Engineer: The target is a Bacillota nucleotidyl transferase of the AbiEii/AbiGii toxin family.

Target sequence: MKDFYDIYYLATAFDFEGRNLQQAIYETLSNRGTPCEKDSVAVIARLAEDNEIHKRWDNFCQRTLKYELDLTEVVNTIIDLTLPPYQSIIDEEEFFRNWSHKDSKYV

Starting minibinder: MSEELRERIERLKELKKAYKNVFEFLYDFAKLLFILAEEKTEDEEEKEELERMFEEWEEYGDEGMEEMIEDLEEIIEKLEEELEQ

Modelled complex:
């Protein structure tokens, strides 16, 4: 659960150049002994569908973060950050849009 | 009702099965995000905070994956017990 928080924090605190994010995802995939397909990353959204997982996330927030974060927002932010540049690799295209942390989207 | 519970159990089992690969991707990606964020930071206080977070992230390692798998197993077991009732 800390991993989800750390990615969420970076996505909400920093802007990123889309080309650099695409390269980062490409390097992650190139280190692949593990077949991480696009659908596997989207599987993270299923964590937010279960109310018991939400309860365990809420406990993590109170014990570790000292403030509340909605797991659905965290998961959606991670997916919004990763899938567009991931999809551009699958499409064999360069990705030039930039992540705006203020808008929580690529601009 | 029982069919919905069975479907929820199946989805959680599929998630548990896939979680190792997803965690490995996110772990590697987070490392590269920390590097990119540190390169953009000129404020020494922010840079020190990023370095502290990165050190904690490295120490957290596989324990986070094992905890999530154990949590999923506990949830599945609880739901399977409800299905028997």
């Amino acid at each position: 659960m800390k991993d989800f928080y750390d990615i969420y924090y970076l996505a909400t605190a920093f802007d990123f150049e889309g080309r650099n994010l695409q390269q980062a995802i490409y390097e992650t995939l190139s280190n692949r002994g593990t077949p991480c397909e696009k659908d596997s990353v989207a599987v993270i959204a299923r964590l937010a569908e279960d109310n018991e997982i939400h309860k365990r996330w809420d406990n993590f927030c109170q014990r570790t973060l000292k403030y509340e974060l909605d797991l659905t927002e965290v998961v959606n932010t991670i997916i919004d950050l990763t899938l567009p540049p991931y999809q551009s690799i699958i499409d064999e295209e360069e990705f030039f849009r930039n992540w705006s942390h203020k808008d929580s989207k690529y601009v | 009702m029982s069919e919905e519970l069975r479907e929820r159990i199946e989805r959680l089992k599929e998630l548990k099965k896939a979680y190792k690969n997803v965690f490995e991707f996110l772990y590697d990606f987070a490392k590269l995000l920390f590097i990119l964020a540190e390169e953009k930071t000129e404020d020494e206080e922010e840079k020190e905070e990023l370095e502290r977070m990165f050190e904690e992230w490295e120490e957290y390692g596989d324990e986070g994956m094992e905890e999530m798998i154990e949590d999923l197993e506990e949830i599945i077991e609880k739901l399977e017990e409800e299905l028997e009732q």

Analyst: All structures and binding outcomes here are computed predictions, not experimental measurements.

Engineer: In the binder's first helix, Phe23 rests against target Asp3. Is F23M something I'd regret ordering, binding-wise?

Analyst: Not really; predicted binding is about the same. Methionine keeps that contact and reaches target Phe4, so a flexible hydrophobic chain seems an adequate substitute. The starting design remains the reference.

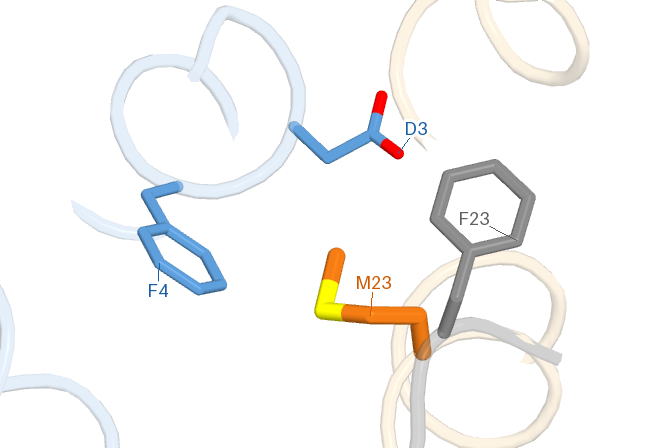
F23M beside target Asp3 and Phe4, with the old side chain gray, the new one orange and target residues blue. Throughout, dashed lines are the polar contacts of just the one model drawn; the text follows the consensus of the predictions, so the two can differ.

Engineer: Binder Asn21 has no steady partner, while Phe29 lies against target Ala24, Ile25, Leu81 and Thr82. Would dropping N21R with F29Y mean missing a better binder?

Analyst: No, predicted binding is similar, so the reference stays. Arginine only grazes the target. Tyrosine hydrogen-bonds to target Thr82 but leaves Ala24 and Leu81, perhaps an even trade.

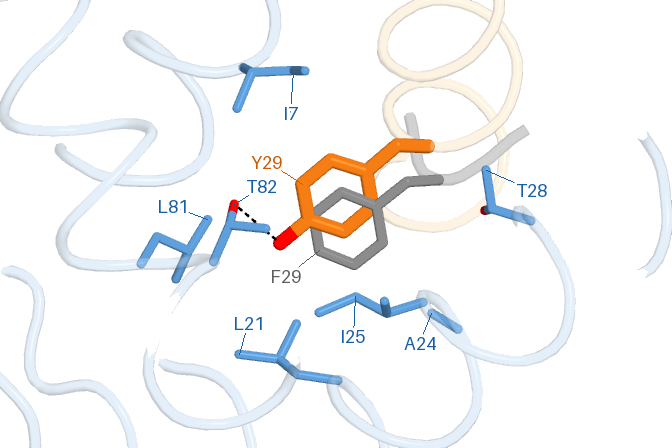
F29Y near target Ala24, Ile25, Leu81 and Thr82.

Engineer: Binder Glu24 has no lasting contact, Leu26 touches target Phe4 and Ile7, and Asp28 touches target Thr28. Are E24Q, L26I and D28W likely to make the binder stickier?

Analyst: No, predicted binding hardly moves, and none is kept. Glutamine meets target Arg32, isoleucine adds Asp3, and tryptophan adds Asn31 and Arg32. Covering more polar surface apparently gains little.

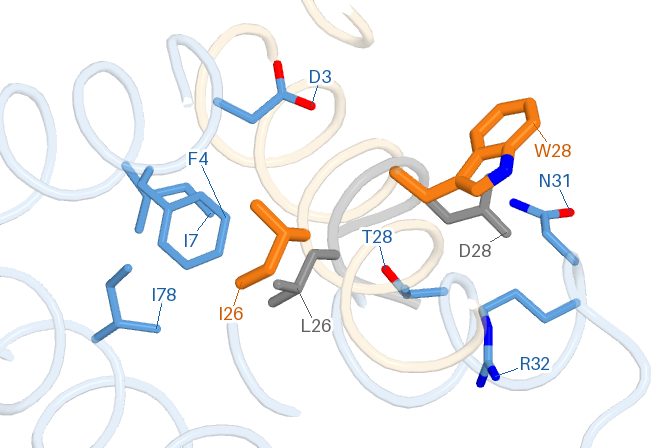
L26I and D28W with target Phe4, Ile7, Thr28, Asn31 and Arg32.

Engineer: In the binder's second helix, Met53 leans on target Tyr9. Predict the outcome of M53F on complex formation.

Analyst: It is predicted to be disfavoured, so methionine stays. Phenylalanine still touches target Tyr9, and the contacts don't clearly explain the decline; a rigid ring may fit less comfortably.

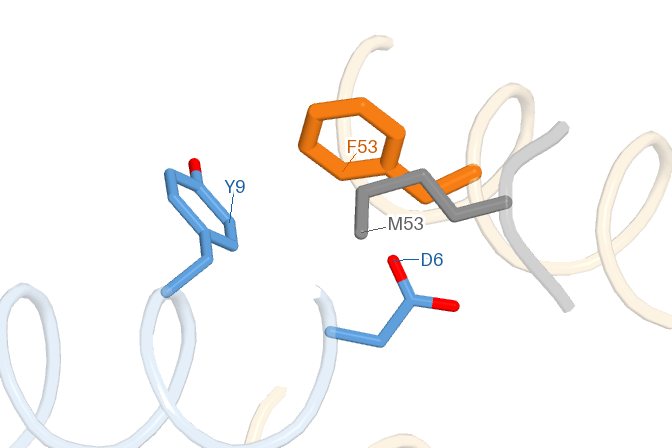
M53F beside target Asp6 and Tyr9.

Engineer: Binder Leu15 contacts target Leu47, Ala37 contacts target Phe14 and Phe16, and Lys40 contacts target Asp15. What is the expected effect of L15K, A37P and K40M?

Analyst: Essentially none is expected, and the reference stands. Lysine forms a salt bridge with target Asp50, proline retains both aromatic neighbours, and methionine skims Glu17 and Asn20. The new bridge might offset helix strain from proline.

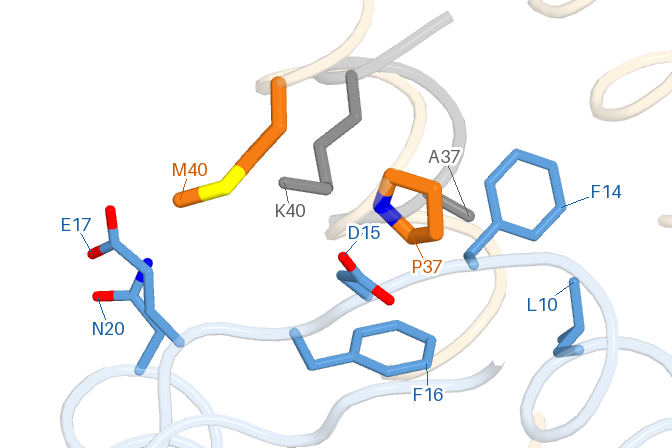
A37P and K40M near target Phe14, Asp15, Phe16, Glu17 and Asn20.

Engineer: Binder Phe34 sits against target Asp6 and Leu10. Identify the impact of F34H on binding strength.

Analyst: Predicted strength increases, making this the reference. Histidine keeps both contacts and hydrogen-bonds to target Asp6, probably suiting that carboxylate better than a nonpolar ring does. Elsewhere, binder Tyr19 gains a hydrogen bond to target Asp50.

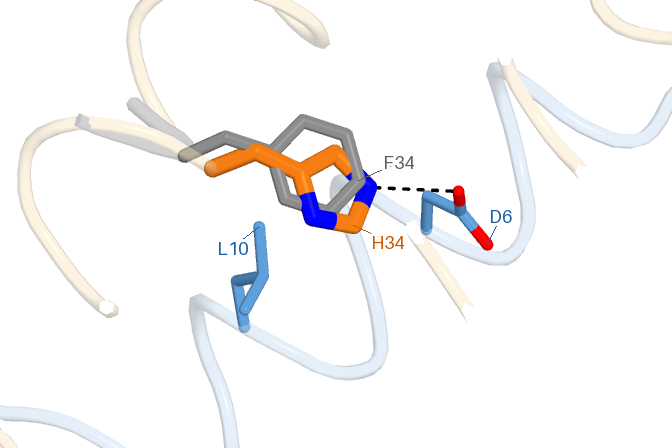
F34H with target Asp6 and Leu10.

Engineer: Binder Glu49 has no consistent target contact. Would I regret ordering E49R?

Analyst: Not really; modelled binding is about level, though the mutation isn't kept. Arginine hydrogen-bonds to target Tyr9, but binder Leu33 and Ala37 lose hydrophobic contacts, possibly cancelling the benefit.

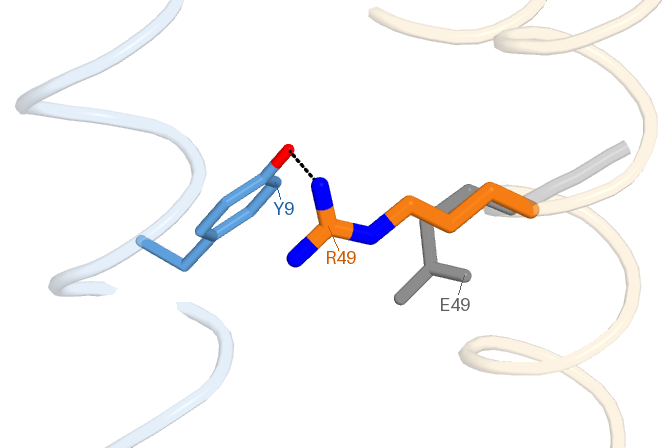
E49R beside target Tyr9.

Engineer: Binder Met65 brushes target Asp3. Binder Asp71 forms a salt bridge with target Arg56 and lies near Glu52. If I drop M65G with D71H, do I miss a better binder?

Analyst: Yes, the pair is predicted to bind better and joins F34H in the reference. Glycine makes no steady contact, while histidine settles against target Glu52. Relieving repulsion between acids may outweigh the lost bridge, but neither mutation is isolated.

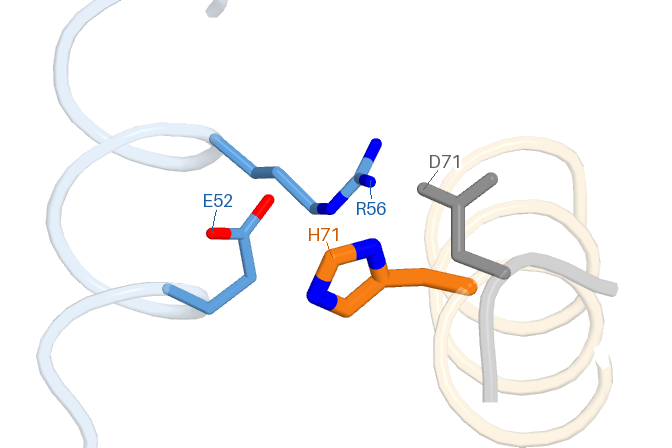
D71H with target Glu52 and Arg56.

Engineer: Binder Tyr19 lies along target Val43, Leu47 and Asp50, hydrogen-bonding to the last. Binder Glu56 just reaches target Lys2. Is Y19F with E56D likely to be stickier?

Analyst: No, it is predicted to be less sticky, so both are discarded. Phenylalanine preserves the packing without the hydrogen bond, suggesting the hydroxyl matters. The shorter aspartate still brushes target Lys2 and could also contribute.

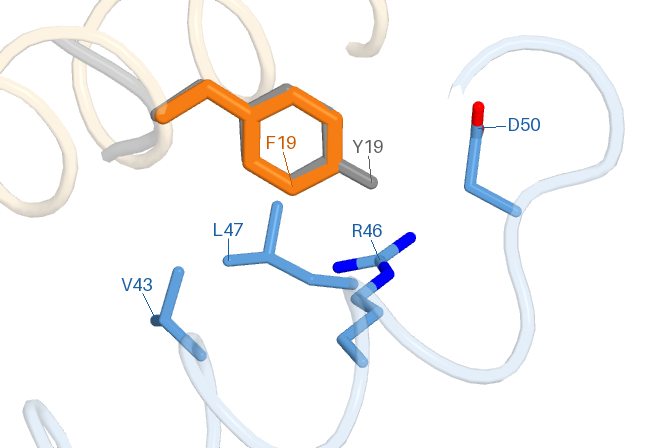
Y19F with target Val43, Leu47 and Asp50.

Engineer: Next, Y19R and E56D change those same residues, and F29K replaces the ring touching target Ile7, Ile25, Leu81 and Thr82. What happens to complex formation?

Analyst: It is predicted to be disfavoured; the reference holds. Arginine bridges to target Asp50 and Glu52 but gives up the tyrosine's packing, lysine retains only Ile25, and aspartate remains marginal. Placing a charge in a hydrophobic pocket is plausibly costly.

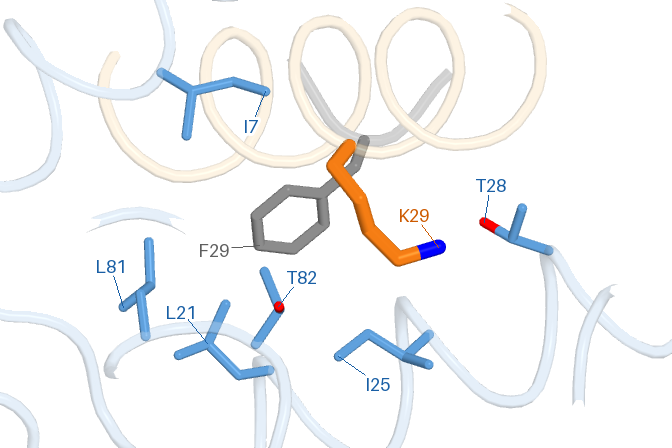
F29K among target Ile7, Ile25, Leu81 and Thr82.

Engineer: Binder Glu24 now pairs with target Arg32, Phe29 occupies that pocket, and Ala30 touches target Asp3 and Ile7. For my report, what should I expect from E24V, F29W and A30E?

Analyst: Expect greatly diminished binding, so none carries forward. Valine loses the salt bridge, tryptophan trades target Ile7 and Leu81 for Leu21 and Pro85, and glutamate lands near target Asp3 and Asp6. Repulsion and an oversized ring are both plausible causes.

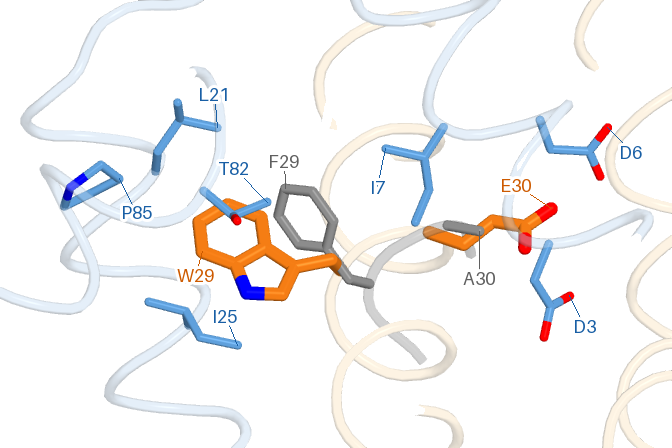
F29W and A30E near target Asp3, Asp6, Ile7, Leu21 and Pro85.

Engineer: Binder Leu15 now touches target Arg46, Leu26 touches target Phe4 and Ile7, and Leu50 touches target Phe14. How do L15F, L26F and L50A affect binding strength?

Analyst: Predicted strength falls sharply, and the leucines stay. Binder Phe26 additionally reaches target Ile44 and Ile78, but Phe15 and Ala50 scarcely meet their partners. Crowding in the middle and looser packing at the ends could both contribute.

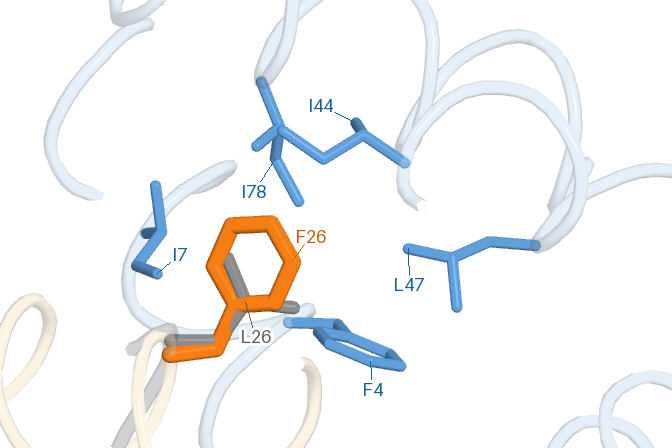
L26F among target Phe4, Ile7, Ile44 and Ile78.

Engineer: With binder Leu15 against target Arg46 and Phe29 in its pocket, would I regret ordering L15Y with F29Y?

Analyst: Probably; predicted binding worsens, so neither is kept. Binder Tyr15 maintains its contact, while Tyr29 again bonds to target Thr82 and loses Leu81. F29Y was tolerated alongside N21R, which casts suspicion on L15Y, though the reference has since changed.

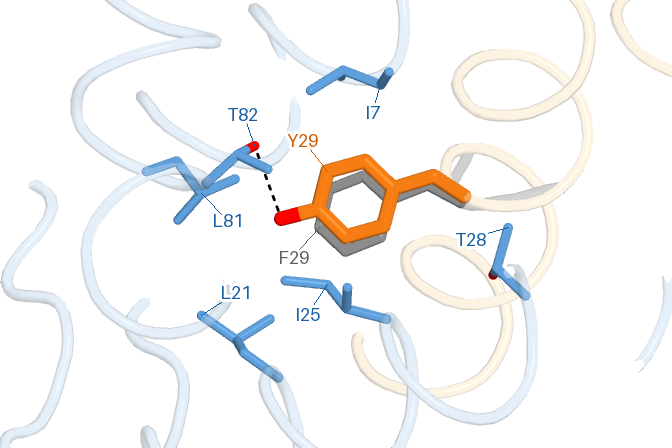
F29Y with target Ile7, Ile25, Leu81 and Thr82.

Engineer: Binder Leu32 touches target Ala24, Glu46 touches target Phe14, and Glu67 forms a salt bridge with target Arg56. Would skipping L32R, E46L and E67Q cost me a better binder?

Analyst: Yes, predicted binding improves, and all three enter the reference. Arginine keeps target Ala24, adding a salt bridge to Glu27 and a hydrogen bond to Thr28. Leucine gives target Phe14 a nonpolar neighbour, while glutamine gives up the Arg56 bridge. The first two look helpful, but credit can't be separated.

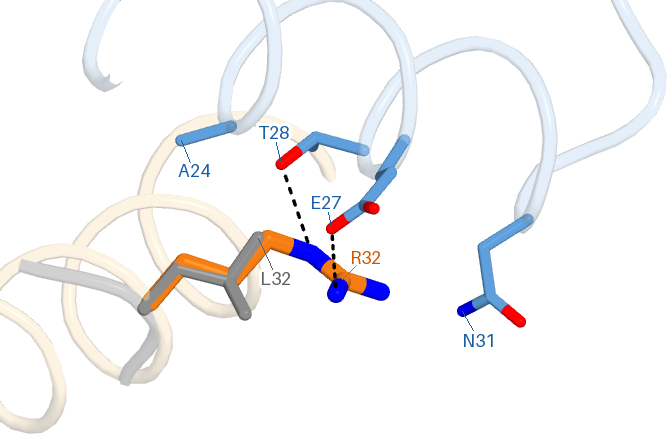
L32R with target Ala24, Glu27 and Thr28.

Engineer: Binder Phe29 still fills its pocket, and Met53 touches target Asp6 and Tyr9, with a backbone hydrogen bond to Lys2. Are F29S and M53R likely to add stickiness?

Analyst: No, the design is predicted to be far less sticky and is set aside. Serine only grazes target Ile7, and arginine keeps just Tyr9. An emptied pocket probably hurts, though losing methionine may too.

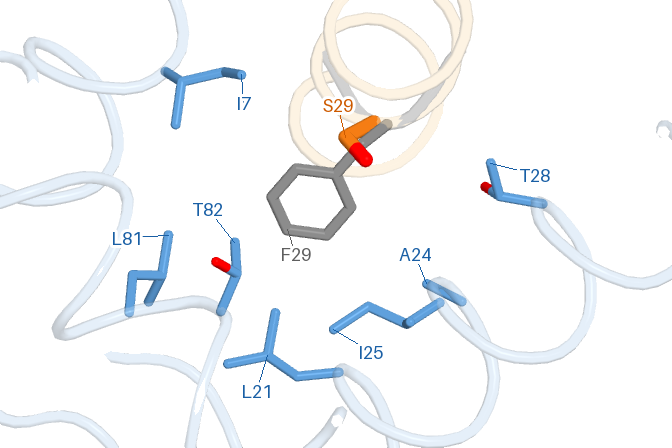
F29S among target Ile7, Ala24, Ile25, Leu81 and Thr82.

Engineer: Binder Tyr19 still spans target Val43, Leu47 and Asp50, Glu56 now bridges to target Lys2, and binder Asp62 has no steady partner. Predict complex formation with Y19T, E56D and D62A.

Analyst: It is predicted to be strongly disfavoured, leaving the reference unchanged. Threonine hardly reaches target Leu47, aspartate loses the bridge, and alanine makes no lasting contact. Losing tyrosine's packing and hydrogen bond is a likely cause, but E56D accompanies every Tyr19 replacement, so their effects remain entangled.

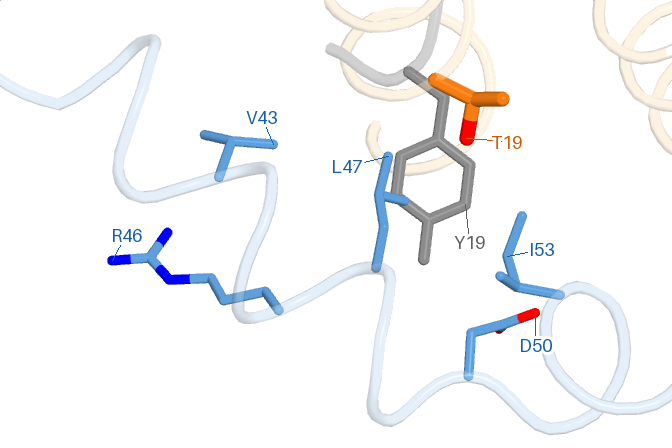
Y19T near target Val43, Leu47 and Asp50.

Engineer: Which design comes out best?

Analyst: The one carrying L32R, F34H, E46L, M65G, E67Q and D71H. It is predicted to bind far better than the start, with a confidently modelled interface.

Final sequence: MSEELRERIERLKELKKAYKNVFEFLYDFAKRLHILAEEKTEDEELKEELERMFEEWEEYGDEGGEQMIEHLEEIIEKLEEELEQ

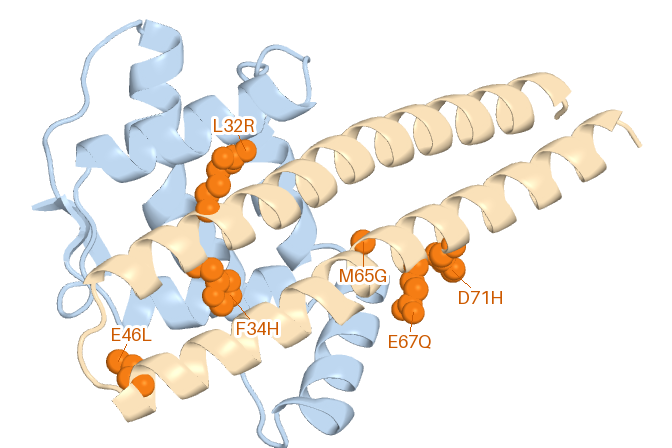
The final complex, with the target pale blue, the binder pale orange and changed side chains as orange spheres.

Engineer: What does this target want from a binder?

Analyst: The predictions favour a closely fitted hydrophobic first helix: binder Phe29 in the pocket around target Ile25 and Leu81, Leu26 against target Phe4 and Ile7, and Phe25 and Leu33 alongside. From the second helix, they favour leucines at 46 and 50 beside target Phe14, and flexible Met53 against target Tyr9.

Around that core, they favour partners for the target's acids: binder His34 for Asp6, the only gain isolated to one mutation, Tyr19 for Asp50, Arg32 for Glu27, and histidine instead of aspartate at 71 beside Glu52. Binder Glu56 pairs with target Lys2.

They argue against phenylalanine at binder position 53 and, less certainly because the mutations come in groups, against small, charged or oversized residues at 29, an acid at 30, aromatic rings at 15 or 26, and replacing Tyr19. Extra contacts alone don't reliably improve predicted binding.